Side-chain edits to a minibinder against an Azospirillum rhodanese domain-containing protein

The binder covers a surface of the Azospirillum rhodanese domain-containing protein that is built from loops, where exposed hydrophobic side chains lie among small polar and charged ones. The binder has 63 residues and meets this surface with two helices and adjoining loops. All structures and binding outcomes described here are computed, and none is measured.

Target sequence: MSDYRSPTPDGIAGGETVDTPAVQSLLSQGRVIPIFVQRLERSTLPGAPWLQSKPYRQIPGSVWLPNVGMGAPDDATLAWFEAQLQRLTAGDRTRDLLFYCLSDCWLSWNAAKRALLLGYARVHWYPTGIDGWMEAGLPTEEAHPPPPPPPGPARNPSAP

Starting binder sequence: NSIYESDYRFNKRNRARSESLLKHVPLSEDERRKVERVLRETEEYLREVERKMRREARRRRRQ

In the starting model, binder helix 1 runs along target W50 to P55, while helix 2 reaches from target E41 to P55. Each step edits the reference, meaning the best design so far, and is compared with it. The starting binder is the first reference.

1. If F10Y is engineered into the binder, the target is predicted to find it a much looser partner. Binder F10, on helix 1, rests against target Q52, K54 and P55. Tyrosine keeps the ring and adds only a hydroxyl, yet the complex can no longer be modelled with confidence. The hydroxyl may be hard to accommodate at the tip of the ring, but there are no reliable new contacts to confirm this. The edit is dropped.

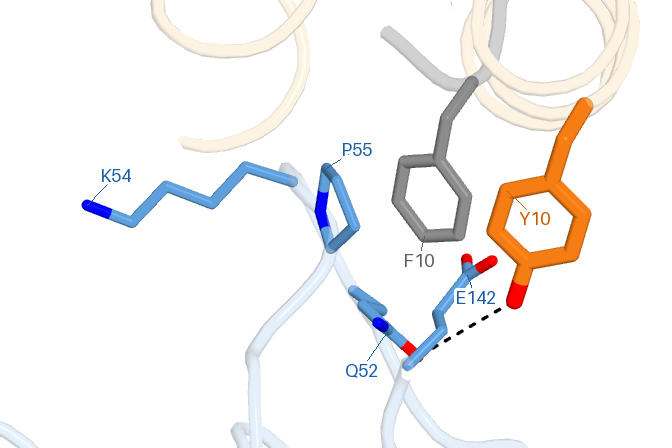
F10Y beside target Q52, K54, P55 and E142, with the old side chain gray, the new one orange and target residues blue, as in all close-ups. Each close-up shows one of several predicted models, with close polar atoms joined by dashes; only those that persist from model to model count as bonds in the text.

2. With F10W and V49T applied, binding to the target is presumably enhanced. Binder W10 keeps the contacts of phenylalanine with target Q52, K54 and P55 and extends them to S53. Binder position 49, on helix 2, makes no consistent contact as either valine or threonine. Elsewhere, binder E41 now packs against target S53, binder N11 loses its hydrogen bond to the S53 backbone, and binder K34 loses its packing with target E41 and its bond to the target R42 backbone. The broader indole ring is a plausible source of the gain, although neither edit is tested alone. Both enter the reference.

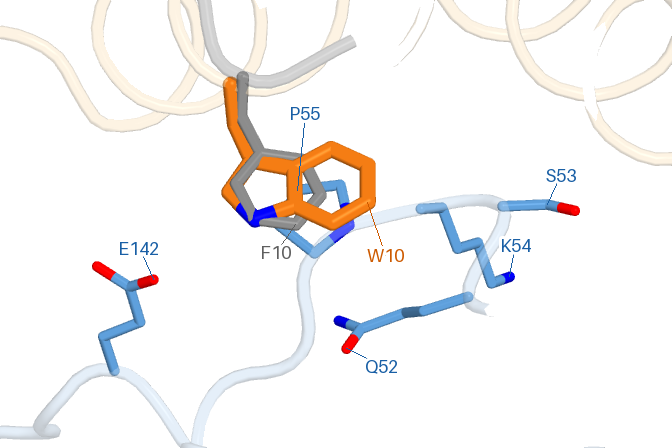
F10W with target Q52, S53, K54, P55 and E142.

3. Following R37Q and E41R, the complex is predicted to show severely impaired binding. In the reference, binder R37 forms a salt bridge with target E41, and binder E41 touches and hydrogen-bonds to target S53. Both sit on helix 2. Glutamine removes the charge needed for the salt bridge, and arginine replaces a hydrogen-bond acceptor with a longer, positive donor. The edited binder finds no dependable placement, so the loss cannot be divided between the two changes. Neither is kept.

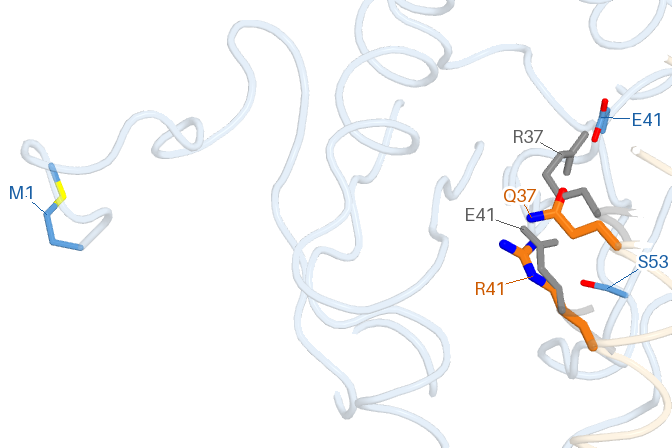
R37Q and E41R with target M1, E41 and S53.

4. The interface with E31F is likely worse than that of the reference. Binder E31, early in helix 2, hydrogen-bonds to target T44 and lies against L45. Phenylalanine gives up that bond and spreads over target S43, L45 and L51, while binder K34 regains packing and a salt bridge with target E41. These added contacts bring no predicted benefit, perhaps because a bulky, rigid ring fits this edge of the site poorly. E31 stays.

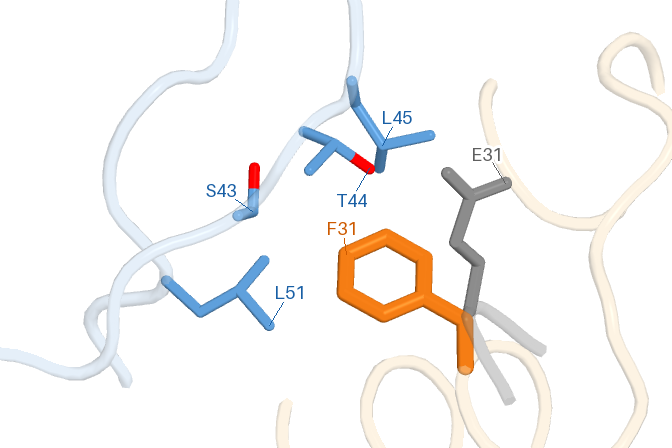
E31F with target S43, T44, L45 and L51.

5. If E31M is introduced, the target is expected to find the binder an essentially unchanged partner. Methionine retains the contact with target L45 but loses the hydrogen bond to T44. That bond therefore appears dispensable, or is offset by nonpolar packing. Together with step 4, this suggests that position 31 accepts a flexible, unbranched side chain more readily than a ring. The reference is retained.

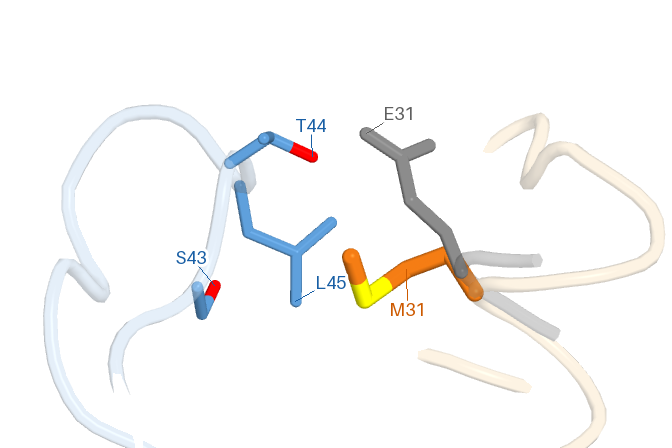
E31M with target S43, T44 and L45.

6. With N11K applied, binding is presumably much reduced. Binder N11, on helix 1, only grazes target S53, K54 and P55, whereas lysine packs against P55. This new contact does not account for the loss. One possibility is that a positive charge is unwelcome so near target K54. The edit is discarded.

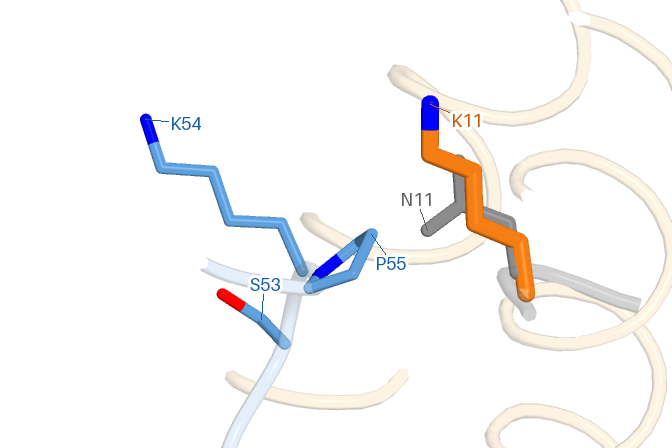
N11K with target S53, K54 and P55.

7. Following E41N and Y45F, the modelled complex shows impaired binding. Asparagine at binder position 41 still touches target S53, but the shorter, neutral side chain no longer hydrogen-bonds to it. One turn further along helix 2, binder Y45 lies against target K54, and phenylalanine contacts both K54 and S53. The missing hydrogen bond is a reasonable explanation, though removal of the tyrosine hydroxyl may also contribute. Neither edit is carried forward.

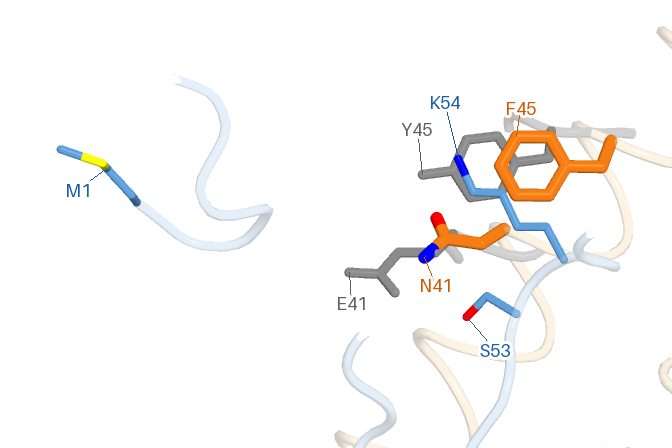
E41N and Y45F with target M1, S53 and K54.

8. The interface with D7A is likely about equal to that of the reference. Binder D7, on helix 1, sits against target P55, which the smaller alanine hardly reaches. Neither this contact nor the negative charge seems to contribute much. With no predicted gain, D7 remains.

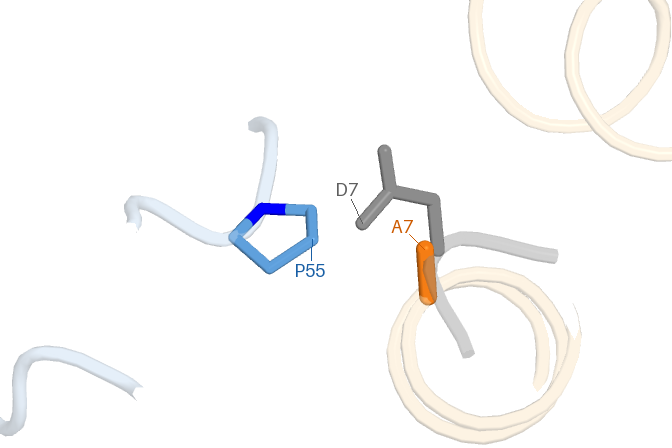
D7A with target P55.

9. If K34H is built into the binder, the target is predicted to find it a far looser partner. Binder K34, on helix 2, packs against target L51, and in some of the other models it also pairs with target E41. Lysine offers a long aliphatic stem and a mobile positive tip, whereas histidine is shorter, stiffer and mostly neutral. Either difference could matter, but the predicted arrangement is too uncertain to tell. K34 is kept.

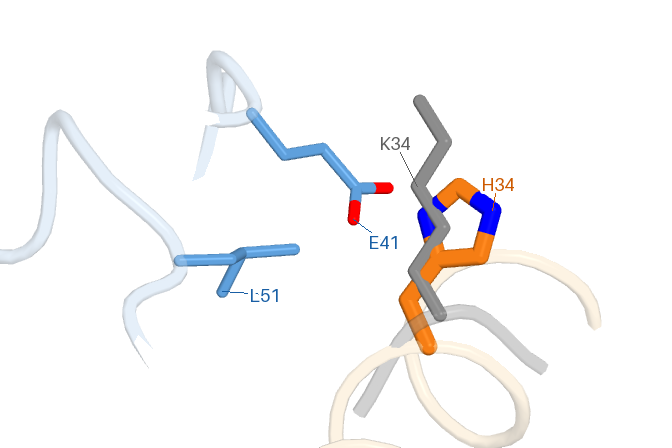
K34H with target E41 and L51.

10. With L27V and E41H applied, binding is presumably greatly reduced. Binder L27, in the loop between the helices, only brushes target L45, and valine has less reach. Histidine replaces the binder carboxylate that hydrogen-bonds to target S53. No reliable binding geometry emerges, and both edits are dropped. Every replacement of binder E41 so far accompanies a predicted loss, which points to a preference for glutamate, but each comes with a second edit.

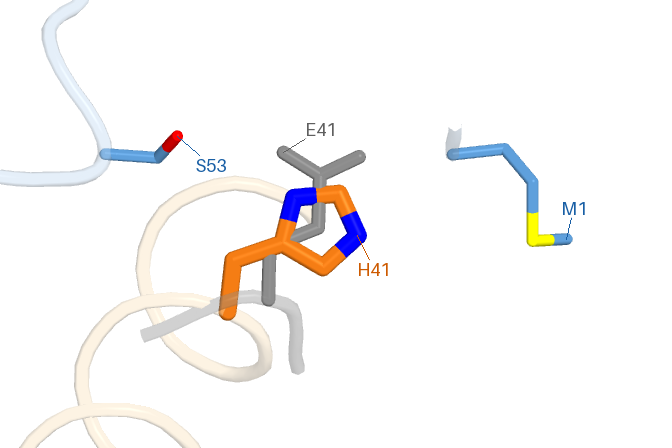
E41H with target M1 and S53.

11. Following W10V and V38N, the complex is expected to show sharply impaired binding. In the reference, binder W10 covers target Q52 to P55, and binder V38, on helix 2, rests on target L51. The edits shrink the first side chain and make the second polar, so each helix may lose a nonpolar contact. The model cannot place this binder with confidence, and this step alone does not separate the two effects. The reference stands.

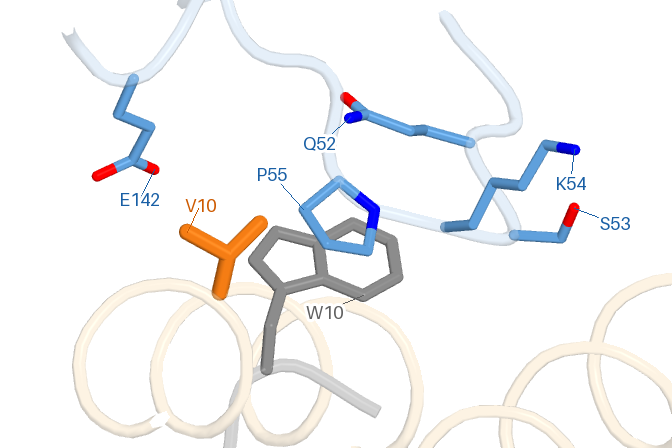
W10V with target Q52, S53, K54, P55 and E142.

12. The interface with T42N is likely worse than that of the reference. Threonine and asparagine at this helix 2 position both hydrogen-bond to the backbone of target S53. The edited binder even gains bonds elsewhere, from E31 to target S43 and the T44 backbone, and from K34 to the target R42 backbone. The contacts thus leave the loss unexplained, although the compact threonine may simply fit better. T42 is retained.

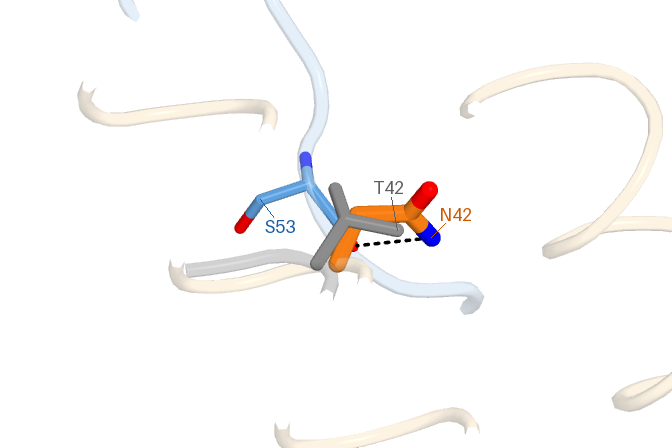
T42N with target S53.

13. If V38N is made on its own, the target is predicted to find the binder a looser partner. Binder V38 packs against target L51. Asparagine leaves L51, touches S53 and hydrogen-bonds to the Q52 backbone. A polar bond is apparently poor compensation for uncovering the leucine. The loss is milder than in step 11, which suggests that W10V adds a penalty there. The edit is not kept.

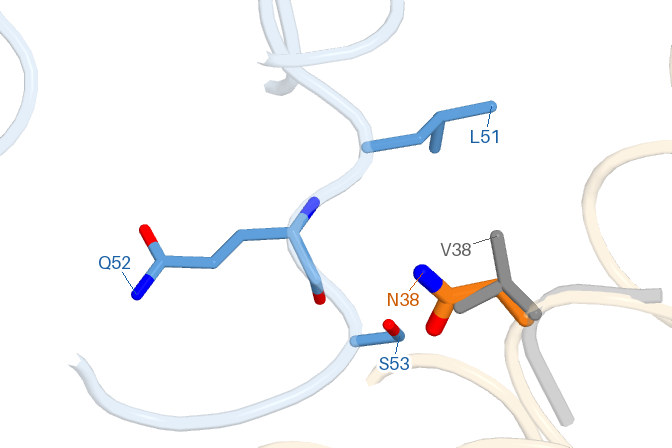
V38N with target L51, Q52 and S53.

14. With V35W applied, binding to the target is presumably greatly enhanced. Binder V35, on helix 2, scarcely reaches target L45. Tryptophan packs against S43, L45, A48 and L51, and binder E31 gains hydrogen bonds to target S43 and the T44 backbone. The indole probably fills a largely hydrophobic space that valine leaves open. Phenylalanine at position 31 touches much of the same patch without benefit, so the direction from which a ring arrives seems important. V35W joins the reference.

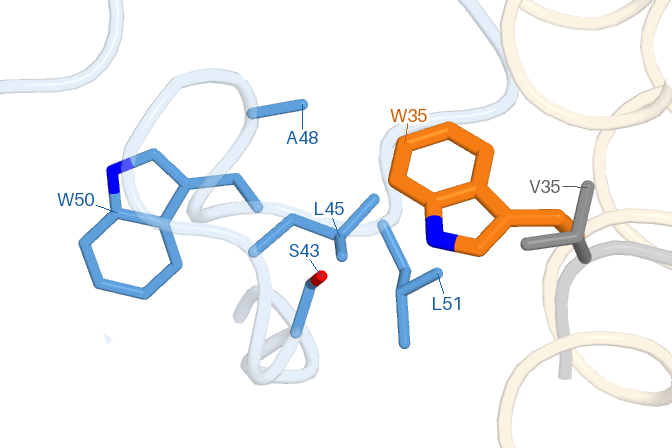
V35W with target S43, L45, A48, W50 and L51.

15. Following Y45Q, the complex shows about the same predicted binding. Glutamine lies against target K54, as binder Y45 does. An aromatic ring therefore seems unnecessary here, since a flexible polar side chain can supply the same contact. Y45 stays in the reference.

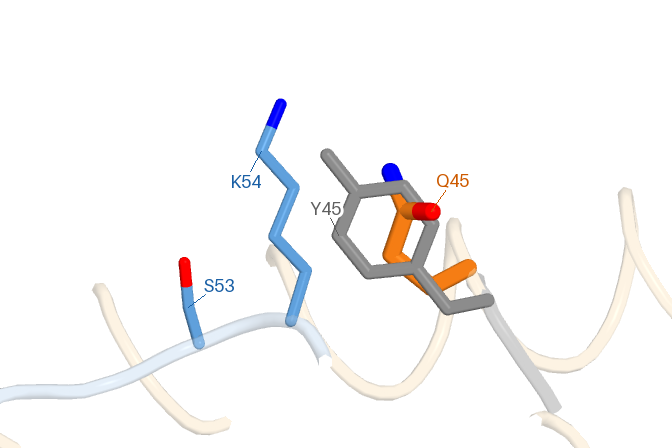
Y45Q with target S53 and K54.

16. The interface with W10E is likely worse than that of the reference. Of the target Q52 to P55 stretch covered by binder W10, glutamate retains only P55, and it brings a negative charge close to target E142. Binder N14 also loses its hydrogen bond to the target Q52 backbone. New hydrogen bonds from binder S6 to target R57 and E142, and a salt bridge from binder D7 to R57, apparently fail to offset the reduced coverage and the likely repulsion. W10 is kept.

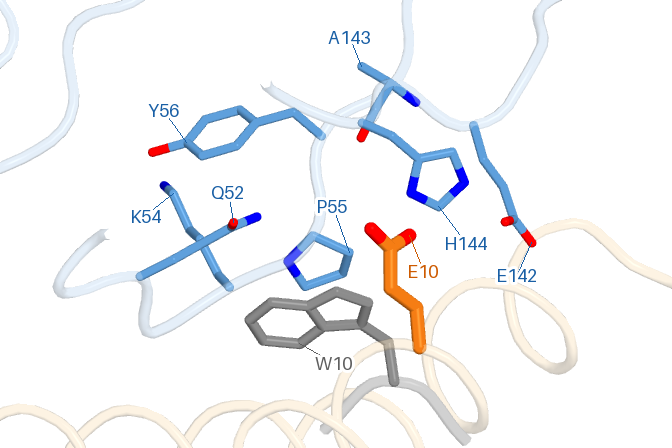
W10E with target Q52, K54, P55 and E142.

17. If N11L is engineered into the binder, the target is expected to find it a tighter partner. Binder N11 makes only glancing contact with target S53 to P55, while leucine settles against the P55 ring. The gain comes even though binder E31 loses its bonds to target S43 and the T44 backbone. Lysine also reaches P55 in step 6 but fares badly, so the benefit probably depends on covering the proline with an uncharged, nonpolar side chain. N11L is carried forward.

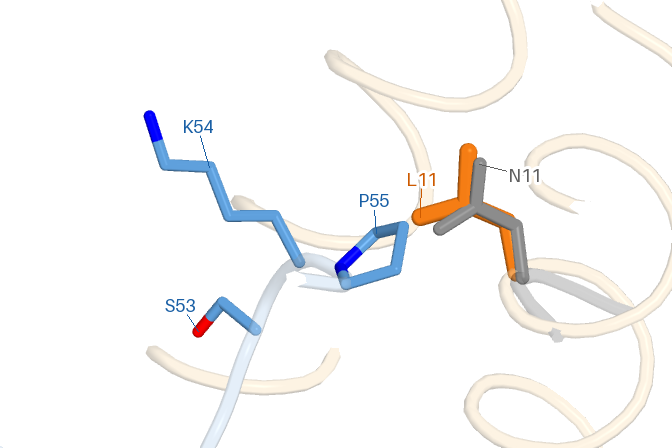
N11L with target S53, K54 and P55.

18. With W10M applied, binding is presumably much reduced. In the current reference, binder W10 covers target Q52 to P55 and also hydrogen-bonds to E142. Methionine touches only P55 and E142, and binder N14 again loses its bond to the Q52 backbone. Other binder contacts appear without rescuing the design: S6 bonds to target R57, R13 pairs with E142, and V38 touches S53. Hydrophobicity alone seems insufficient here, as methionine lacks both the flat face and the NH donor of the indole. The edit is dropped.

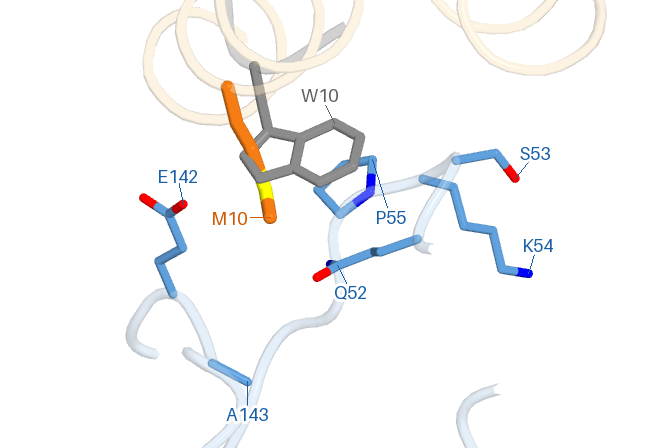
W10M with target Q52, S53, K54, P55 and E142.

The best design overall is the reference from step 17, which carries F10W, N11L, V35W and V49T. It is predicted to bind far better than the starting binder, and its interface is modelled with confidence.

Final binder sequence: NSIYESDYRWLKRNRARSESLLKHVPLSEDERRKWERVLRETEEYLRETERKMRREARRRRRQ

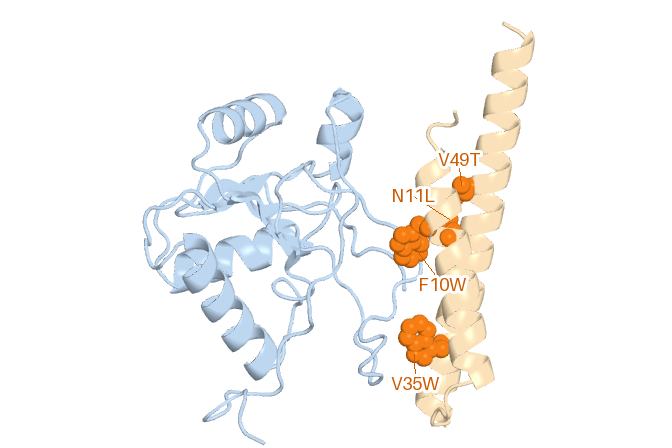
The whole final complex, with the target pale blue, the binder pale orange and the side chains that differ from the start shown as orange spheres.

For this target, the predictions favor a binder that covers two neighboring patches. The first, around target L45, A48 and L51, suits a large aromatic side chain at binder position 35, where tryptophan gives the clearest gain. A nonpolar residue at 38 and lysine at 34 add cover over L51, while binder L21, V25 and L27 gather around L45. The second patch, target Q52 to P55, favors tryptophan at binder position 10, which can also donate a hydrogen bond to target E142, with leucine at 11 against P55.

Polar contacts support this packing. The models favor keeping binder T42 bonded to the target S53 backbone, and the best design also has binder N14 bonded to the Q52 backbone. Binder E41 against target S53 and binder R37 against target E41 appear worth retaining, though the evidence comes only from paired edits. Binder positions 7 and 45 look more permissive, and position 31 tolerates methionine.

The predictions argue against tyrosine or a nonaromatic side chain at binder position 10, lysine at 11, phenylalanine at 31, histidine at 34, and asparagine at 38 or 42. Additional hydrogen bonds and salt bridges repeatedly appear in designs predicted to be weaker, so the models give no reason to pursue them at the expense of well-fitted cover over the target's leucines and proline.